Designing a minibinder against a Kosmotoga CN hydrolase domain

The target is a CN hydrolase domain-containing protein from Kosmotoga, and the sequence used may cover just one domain of it.

Target sequence: MKCAVAVNKIHASKEENISFIRSLIEEAARNDAKLILFPETALTGLVNTDSPEKDLKLGESISGKYLEELSAMSKELGIWIALGVFEIEDGVLYDSAVLISPERKVALKHRRTDSGWHSPNAPADVYKEGNKHEMIETPFGKVAFLICGELFQDDALDAVKKLKPDLLLVPMARSAYKIDDVQYWWDTEEKWFYVERVAEVKANCLVANCLGDGDIEDSFGGAMAVDRNGRLIAELQLYKQGILYVDINSEI

The starting binder is a 68-residue minibinder: MRRRRRLSEPEREIVRALLREAREYQYRKAKEAGDGNPDRYAYELDPDDPDDRFVRAMAHALIDLLFD

A model of the two together, with the target as the first chain:
Amino acid sequence: MKCAVAVNKIHASKEENISFIRSLIEEAARNDAKLILFPETALTGLVNTDSPEKDLKLGESISGKYLEELSAMSKELGIWIALGVFEIEDGVLYDSAVLISPERKVALKHRRTDSGWHSPNAPADVYKEGNKHEMIETPFGKVAFLICGELFQDDALDAVKKLKPDLLLVPMARSAYKIDDVQYWWDTEEKWFYVERVAEVKANCLVANCLGDGDIEDSFGGAMAVDRNGRLIAELQLYKQGILYVDINSEI
Amino acid sequence: MRRRRRLSEPEREIVRALLREAREYQYRKAKEAGDGNPDRYAYELDPDDPDDRFVRAMAHALIDLLFD
């Protein structure tokens, strides 16, 4: 089945970002993609200041307008949509990933289980983690999430390994601070930590990295597909917008 | 594009364990810097710190054992 991994540049407003997300979903559907993955915090970027007064508006309700709009698109176009969002529920902010089915519903929600997305000084009653890893049956097989640095938490990786998913989705918002040549560093070192780490799961894996706007610390973009045998089979160049298309079969 | 090298399962598990140690070192360095938010900051190992240079060299060697 044909999958898409989208890397779009993040803009300051949610309205602008959802407009670009809709356009990319339509493009992927025109190219016969059955699933599209967007990065961690795809409506905003990972821009939390760890002050509730500034950050609570980053959050989206799972039953809110934007996710309802994407659910309608999923149904209309017959495409599965996976994305990261800040989730808000009862005044609590989570770093979440959702899988939206063409049946116009959120089919899987994962709340990042490690605290690597916020400062330890962030108010613990507002910034919270999930406590479980789940998967769901889909036409792509069993699908599970790991969000960004959660991939490098041994307990999280081991929990997902025990699930034995067929497809692992990894939305992220990674930036590179104090690195002169990010592409060289990615190609010779950092990328291979990701490739080997996802290979431990023995699933087909899609990775989408956020591309920041350049006014704050930049996420550097990029996308990867890694097969069940741990082979990097496709990728997008860093710092460029685009869609990576890859055929994902249940057997490789 | 690099390809996975063939290693026995015990050999690969040893190399993976050592790569986990290198990543844990980076995470600990980010936490010691006082922000505790490594995802927002990709802590780059400092080329002027001899311990950081060693960990980076080790990571490169381990990656070369896993990929050609």

The target site includes a largely helical stretch from W185 to E200, the nearby F152, and loops around L46, W117 and R174 to I179. The binder meets it with two helices and the long loop between them. Nothing here is measured: every structure and outcome is a computed prediction. Mutations always refer to the binder, and each candidate is made from the best design so far and replaces it only if it does better.

Candidate 1. Is G36T/R40K likely to hurt the interaction with the target? Result: Yes, it is predicted to hurt, and neither mutation is kept. In the binder's loop, R40 hydrogen bonds to target N48. Lysine, with fewer hydrogen-bond donors, loses that link and rests against target L46, though the backbone bond to target S175 survives. Position 36 only grazes the target either way. Contacts at the binder's N-terminus also go, so the cause is not isolated.

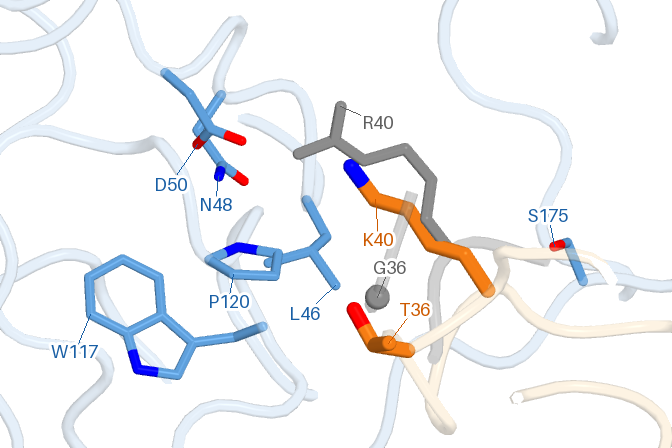
R40K and G36T near target L46, N48 and S175, with old side chains in gray, new ones in orange and target residues in blue. The close-ups each come from a single predicted structure, whose polar contacts are dashed; the discussion ignores those that don't recur across predictions.

Candidate 2. Were the binder to carry R20I/E44M, how would it fare against the best design so far? Result: Likely far worse, with no reliable binding pose predicted. R20, on the first helix, forms salt bridges with target D154 and E200, which isoleucine cannot make. Loop residue E44 lies against target I179. Losing the salt bridges is a plausible cause, but methionine may contribute.

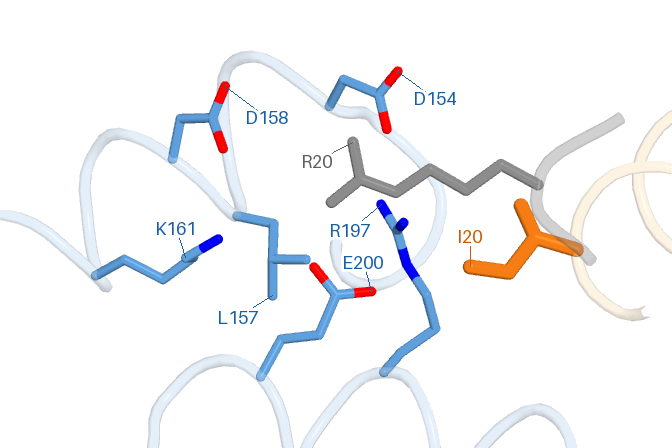
R20I near target D154, R197 and E200.

Candidate 3. Does R4I/A59D weaken binding? Result: Yes, greatly in the prediction, which cannot place the binder with confidence. R4, near the N-terminus, pairs with target E196, and isoleucine removes that charge. A59, on the second helix, sits against target F193, where aspartate would probably be costly to shield from water.

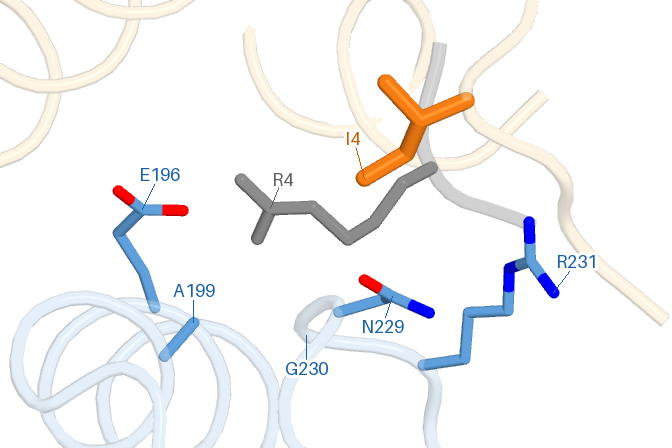
R4I near target E196, N229 and G230.

Candidate 4. If R2A/R16A/N37D were made, would binding suffer? Result: No, it is predicted to improve, and this becomes the best design so far. A2 and D37 give up steady contact with target W192 and W117, respectively. On the first helix, A16 still touches target E196 but loses the arginine's salt bridge. The pose shifts: binder R20 now pairs with E196, and binder E9 with target K202. The new seating may outweigh the lost contacts, but no single mutation can take the credit.

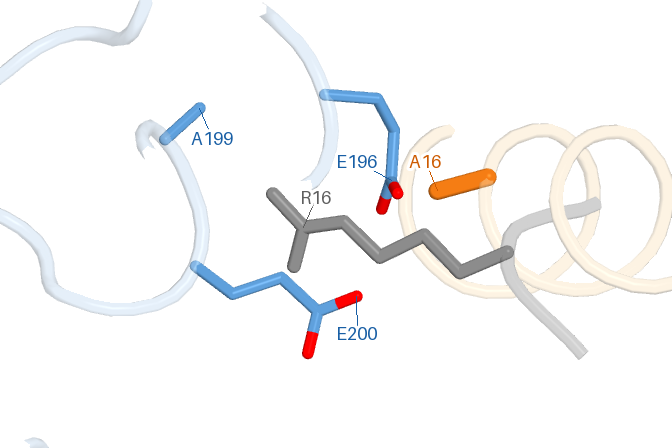
R16A near target E196, A199 and E200.

Candidate 5. By the best estimate, does R56K/M58L strengthen, weaken or preserve binding? Result: It strengthens it, by this estimate, and both mutations join the previous three in the best design so far. On the second helix, K56 keeps the salt bridge that arginine makes with target E189. Position 58 has no lasting target contact as methionine or leucine. The contacts do not explain the gain.

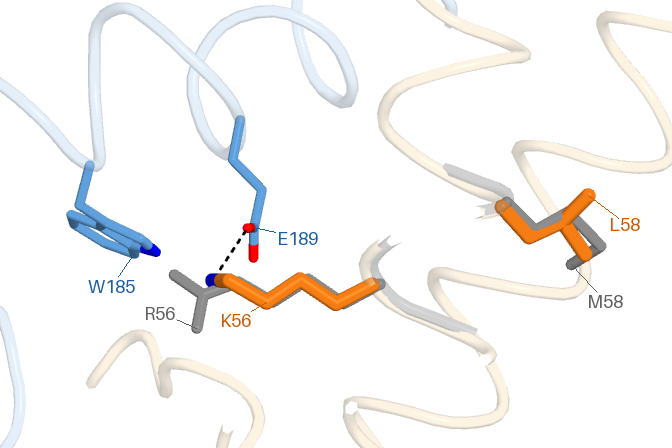
R56K and M58L with target W185 and E189.

Candidate 6. Is R23M/A42L likely to hurt the interaction? Result: Yes, the predicted harm is large. On the first helix, methionine still lies against target F152 and F193 but loses the salt bridge from R23 to target E190. In the loop, L42 keeps its backbone bonds to target S175 and Y177 and reaches beyond W185 to R174, E190 and F220. Target E190 thus trades a charged partner for a nonpolar neighbour, which may outweigh the extra packing.

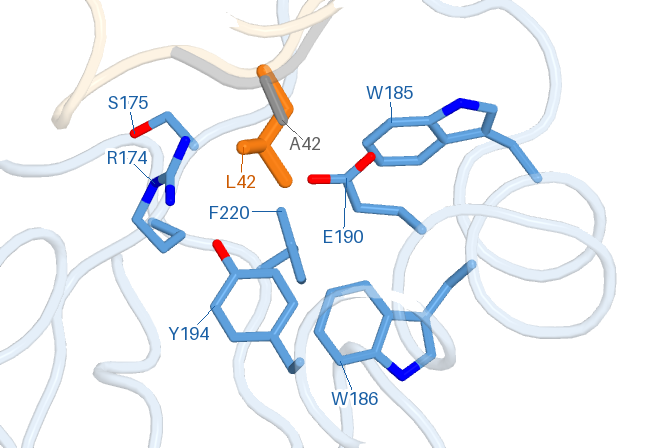
A42L among target R174, W185, E190 and F220.

Candidate 7. Were the binder to carry L19V/E44D, how would it fare? Result: Likely far worse than the best design so far, with no dependable pose. L19, on the first helix, rests on target F193 and E196, while E44 lies along target I179 and W185. Both replacements keep the chemistry but are shorter, so they may fail to reach these surfaces. Valine is also less suited to a helix.

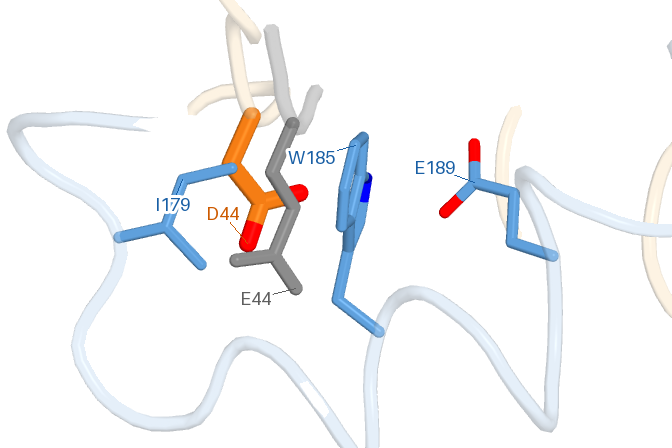
E44D near target I179, W185 and E189.

Candidate 8. Does A16V/Y41T/A59L weaken binding? Result: Yes, a large loss is predicted. The loop's Y41 lies against target S175 and Y177 and hydrogen bonds to target D218, whereas threonine only brushes target R174. V16 still meets target E196, and L59 presses closer to target F193, yet binder R20 and R23 lose some packing. The missing tyrosine is a likely cause, though the larger helix residues may also disturb the fit.

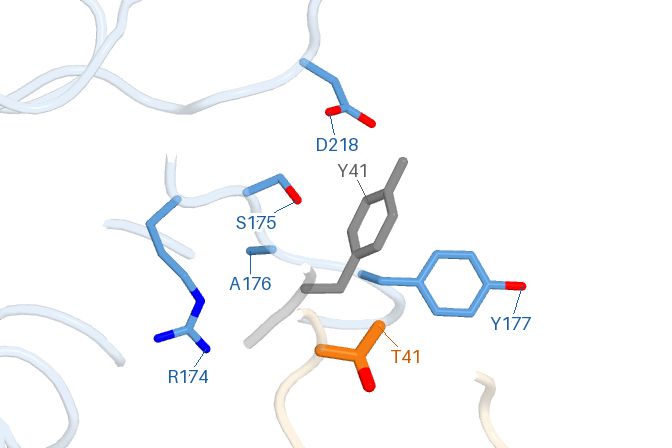
Y41T near target S175, Y177 and D218.

Candidate 9. If G36T/R40K/A42G were made, would binding suffer? Result: Yes, predicted binding suffers badly. Position 36 stays clear of the target. K40 touches target L46 and Y177 but lacks the arginine's hydrogen bond to the L46 backbone. G42 loses both the contact with target W185 and the backbone bonds to target S175 and Y177. Glycine may loosen the loop, although the other two mutations already fare poorly in candidate 1.

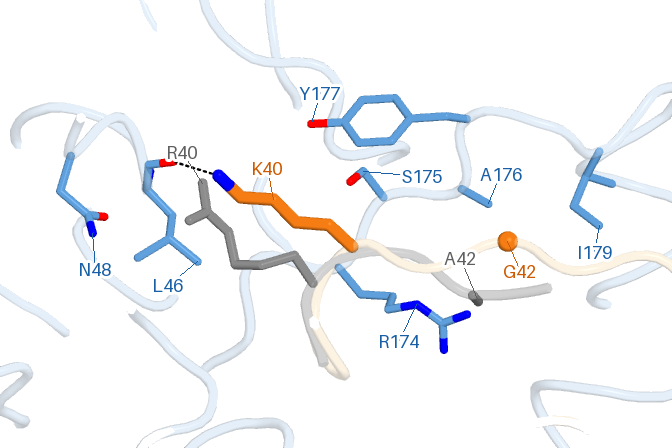
R40K and A42G near target L46, S175 and Y177.

Candidate 10. Does P38L/A42E/L66H strengthen, weaken or preserve binding? Result: It weakens it greatly, by this estimate, and no trustworthy pose emerges. Binder P38 and L66 only skim target R174 and E196, respectively. Glutamate at 42 would bring a long, charged side chain beside target W185 and E190, a likely mismatch. Removing the proline could also relax the loop's shape.

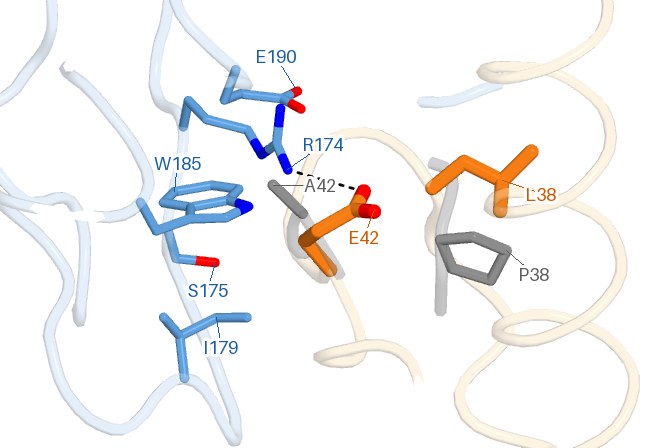
A42E and P38L near target R174, W185 and E190.

Candidate 11. Is R6D/R12W/Y41E likely to hurt the interaction? Result: Yes, severely in the prediction, which leaves the pose uncertain. Binder R6 and R12 have no steady target partner at this stage. Y41E removes the ring lying against target Y177 and offers a negative charge to the acidic target D218. That makes it the likeliest cause, in line with candidate 8.

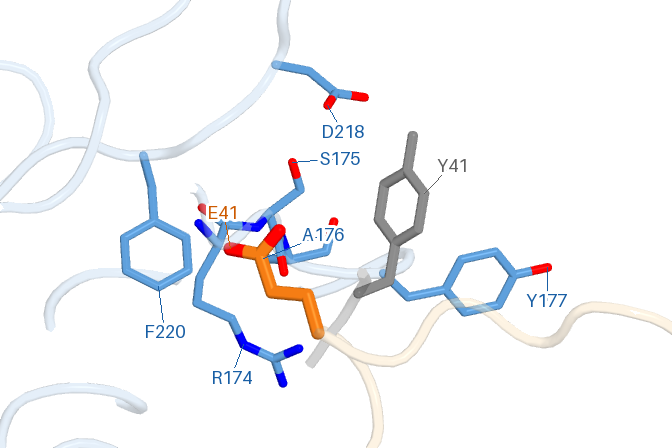
Y41E, overlaid on the earlier design's pose, near target S175, Y177 and D218.

Candidate 12. Were the binder to carry D37S/K56E, how would it fare? Result: Likely far worse than the best design so far. S37 gains a contact with target H118, but E56 turns the salt bridge with target E189 into a meeting of like charges. The pose shifts, and binder R23 loses its pairing with target E190. Repulsion at position 56 is a reasonable explanation.

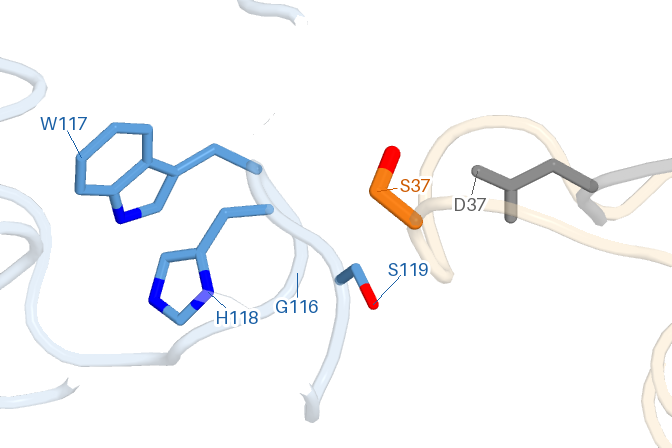
D37S near target W117 and H118, with the old binder overlaid on the new pose.

Candidate 13. Does E44P/K56R weaken binding? Result: Yes, the modelled drop is large. R56 still pairs with target E189, but P44 leaves target I179 and W185, and binder D35 and Y41 also lose some contacts. Proline restricts the backbone and may distort the loop. The return to arginine could add to the loss, since it undoes part of candidate 5.

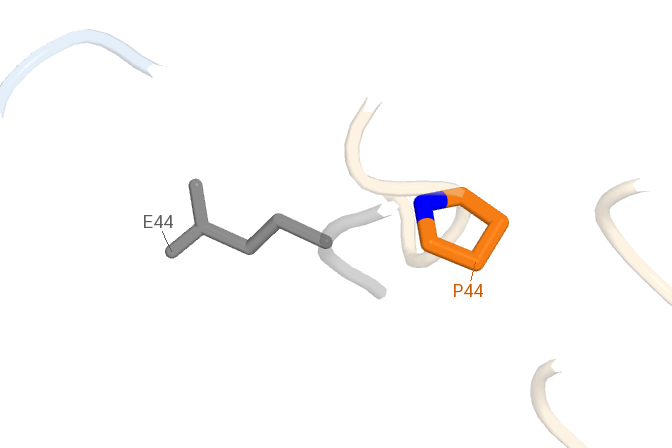
E44P, with the old binder overlaid on the new pose and no target residue near enough to draw.

Candidate 14. If L19R/R23A/R40Y were made, would binding suffer? Result: Yes, predicted binding suffers heavily, and the binder finds no convincing placement. L19R puts a charge where leucine covers target F193. R23A removes the side chain that reaches target F152, F193 and E190. R40Y replaces the arginine bonded to the backbone of target L46. Any of these could be responsible.

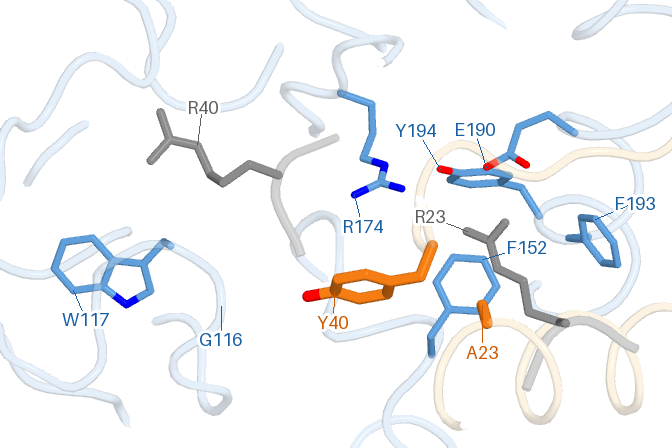
R40Y and R23A, overlaid on the earlier design's pose, with target W117, F152, E190 and F193.

Candidate 15. Does A16R/D37N/P38L strengthen, weaken or preserve binding? Result: It weakens it sharply, by this estimate. Two starting residues return, but R16 touches target E196 without regaining its salt bridge, and N37 only grazes target G116 to H118. L38 loses the proline's faint contact with target R174, while binder Y41 loses its bond to target D218. The loop may depend on proline for its shape, though the reversions could matter too.

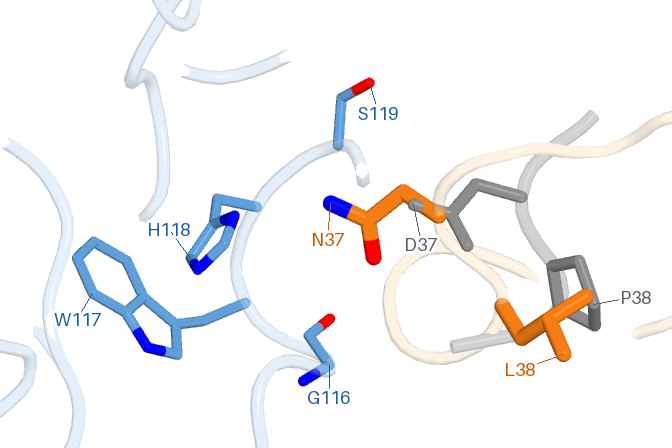
D37N and P38L near target G116, W117 and H118.

Candidate 16. Is R20K/D35E likely to hurt the interaction? Result: Yes, a steep decline is predicted, although both charges are preserved. R20 bridges target E196 and E200, whereas lysine pairs with target D154 instead. In the loop, E35 keeps the salt bridge to target K178 but loses the hydrogen bonds that D35 makes with target Y177. Side-chain length and shape appear to matter at one or both positions.

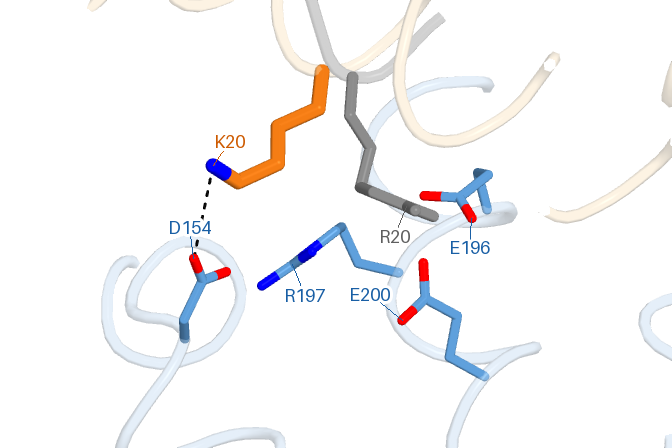
R20K near target D154, E196 and E200.

Candidate 17. Were the binder to carry A42V/E44F, how would it fare? Result: Likely far worse than the best design so far. V42 touches target I179 and W185 but loses the backbone bonds to target S175 and Y177. F44 leaves I179 and W185 for target K178, and neighbouring loop contacts disappear. The added bulk may push the binder's loop out of alignment.

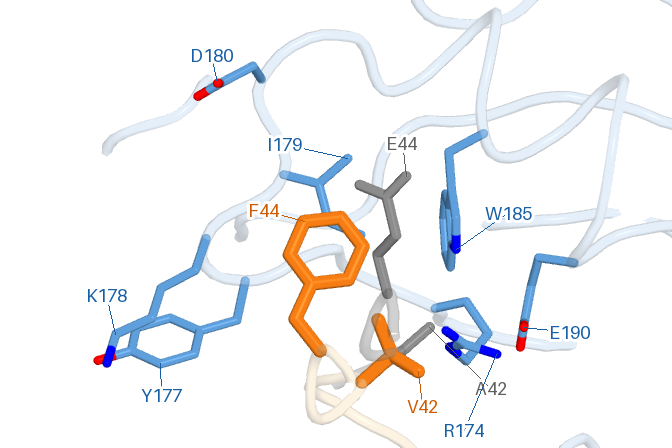
A42V and E44F near target Y177, K178, I179 and W185.

The best design overall is candidate 5, which carries R2A/R16A/N37D/R56K/M58L. It is predicted to bind far better than the starting binder, and its modelled interface is confident.

Final sequence: MARRRRLSEPEREIVAALLREAREYQYRKAKEAGDGDPDRYAYELDPDDPDDRFVKALAHALIDLLFD

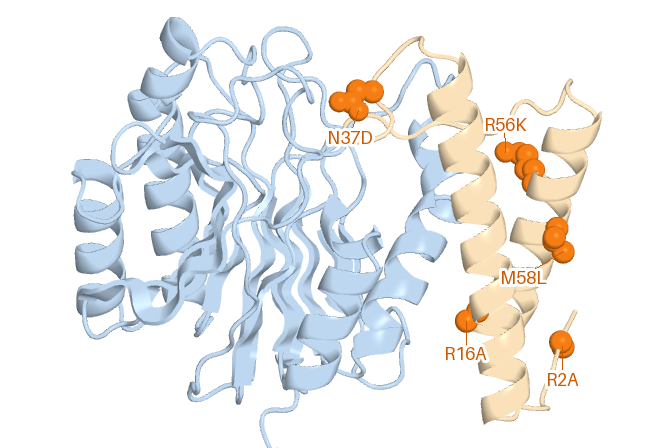
The whole final complex, with the target in pale blue, the binder in pale orange and side chains that differ from the start as orange spheres.

What does this target want from a binder? Along the helices, the predictions favor positive side chains facing target glutamates: binder R20 at E196 and E200, R23 at E190, and K56 at E189, where binder H60 adds a hydrogen bond. Beside these, binder L19, I63 and F67 provide nonpolar cover for target F193, W192 and V195. More arginine is not automatically better, since the favored design has alanine at 2 and 16.

In the binder's loop, the predictions favor a precise fit. D35 engages target Y177 and K178, R40 bonds to the backbone of target L46, and Y41 supplies a ring for target Y177 and a hydrogen bond for D218. The small A42 pairs its backbone with target S175 and Y177, while the long E44 reaches target I179 and W185.

The predictions argue against acidic residues at binder positions 41, 42, 56 and 59, bulk or glycine at 42, and replacing P38 or E44. Even conservative swaps at 19, 20, 35 and 40 appear in poorer designs. Because every candidate combines mutations, these preferences for individual positions remain inferences.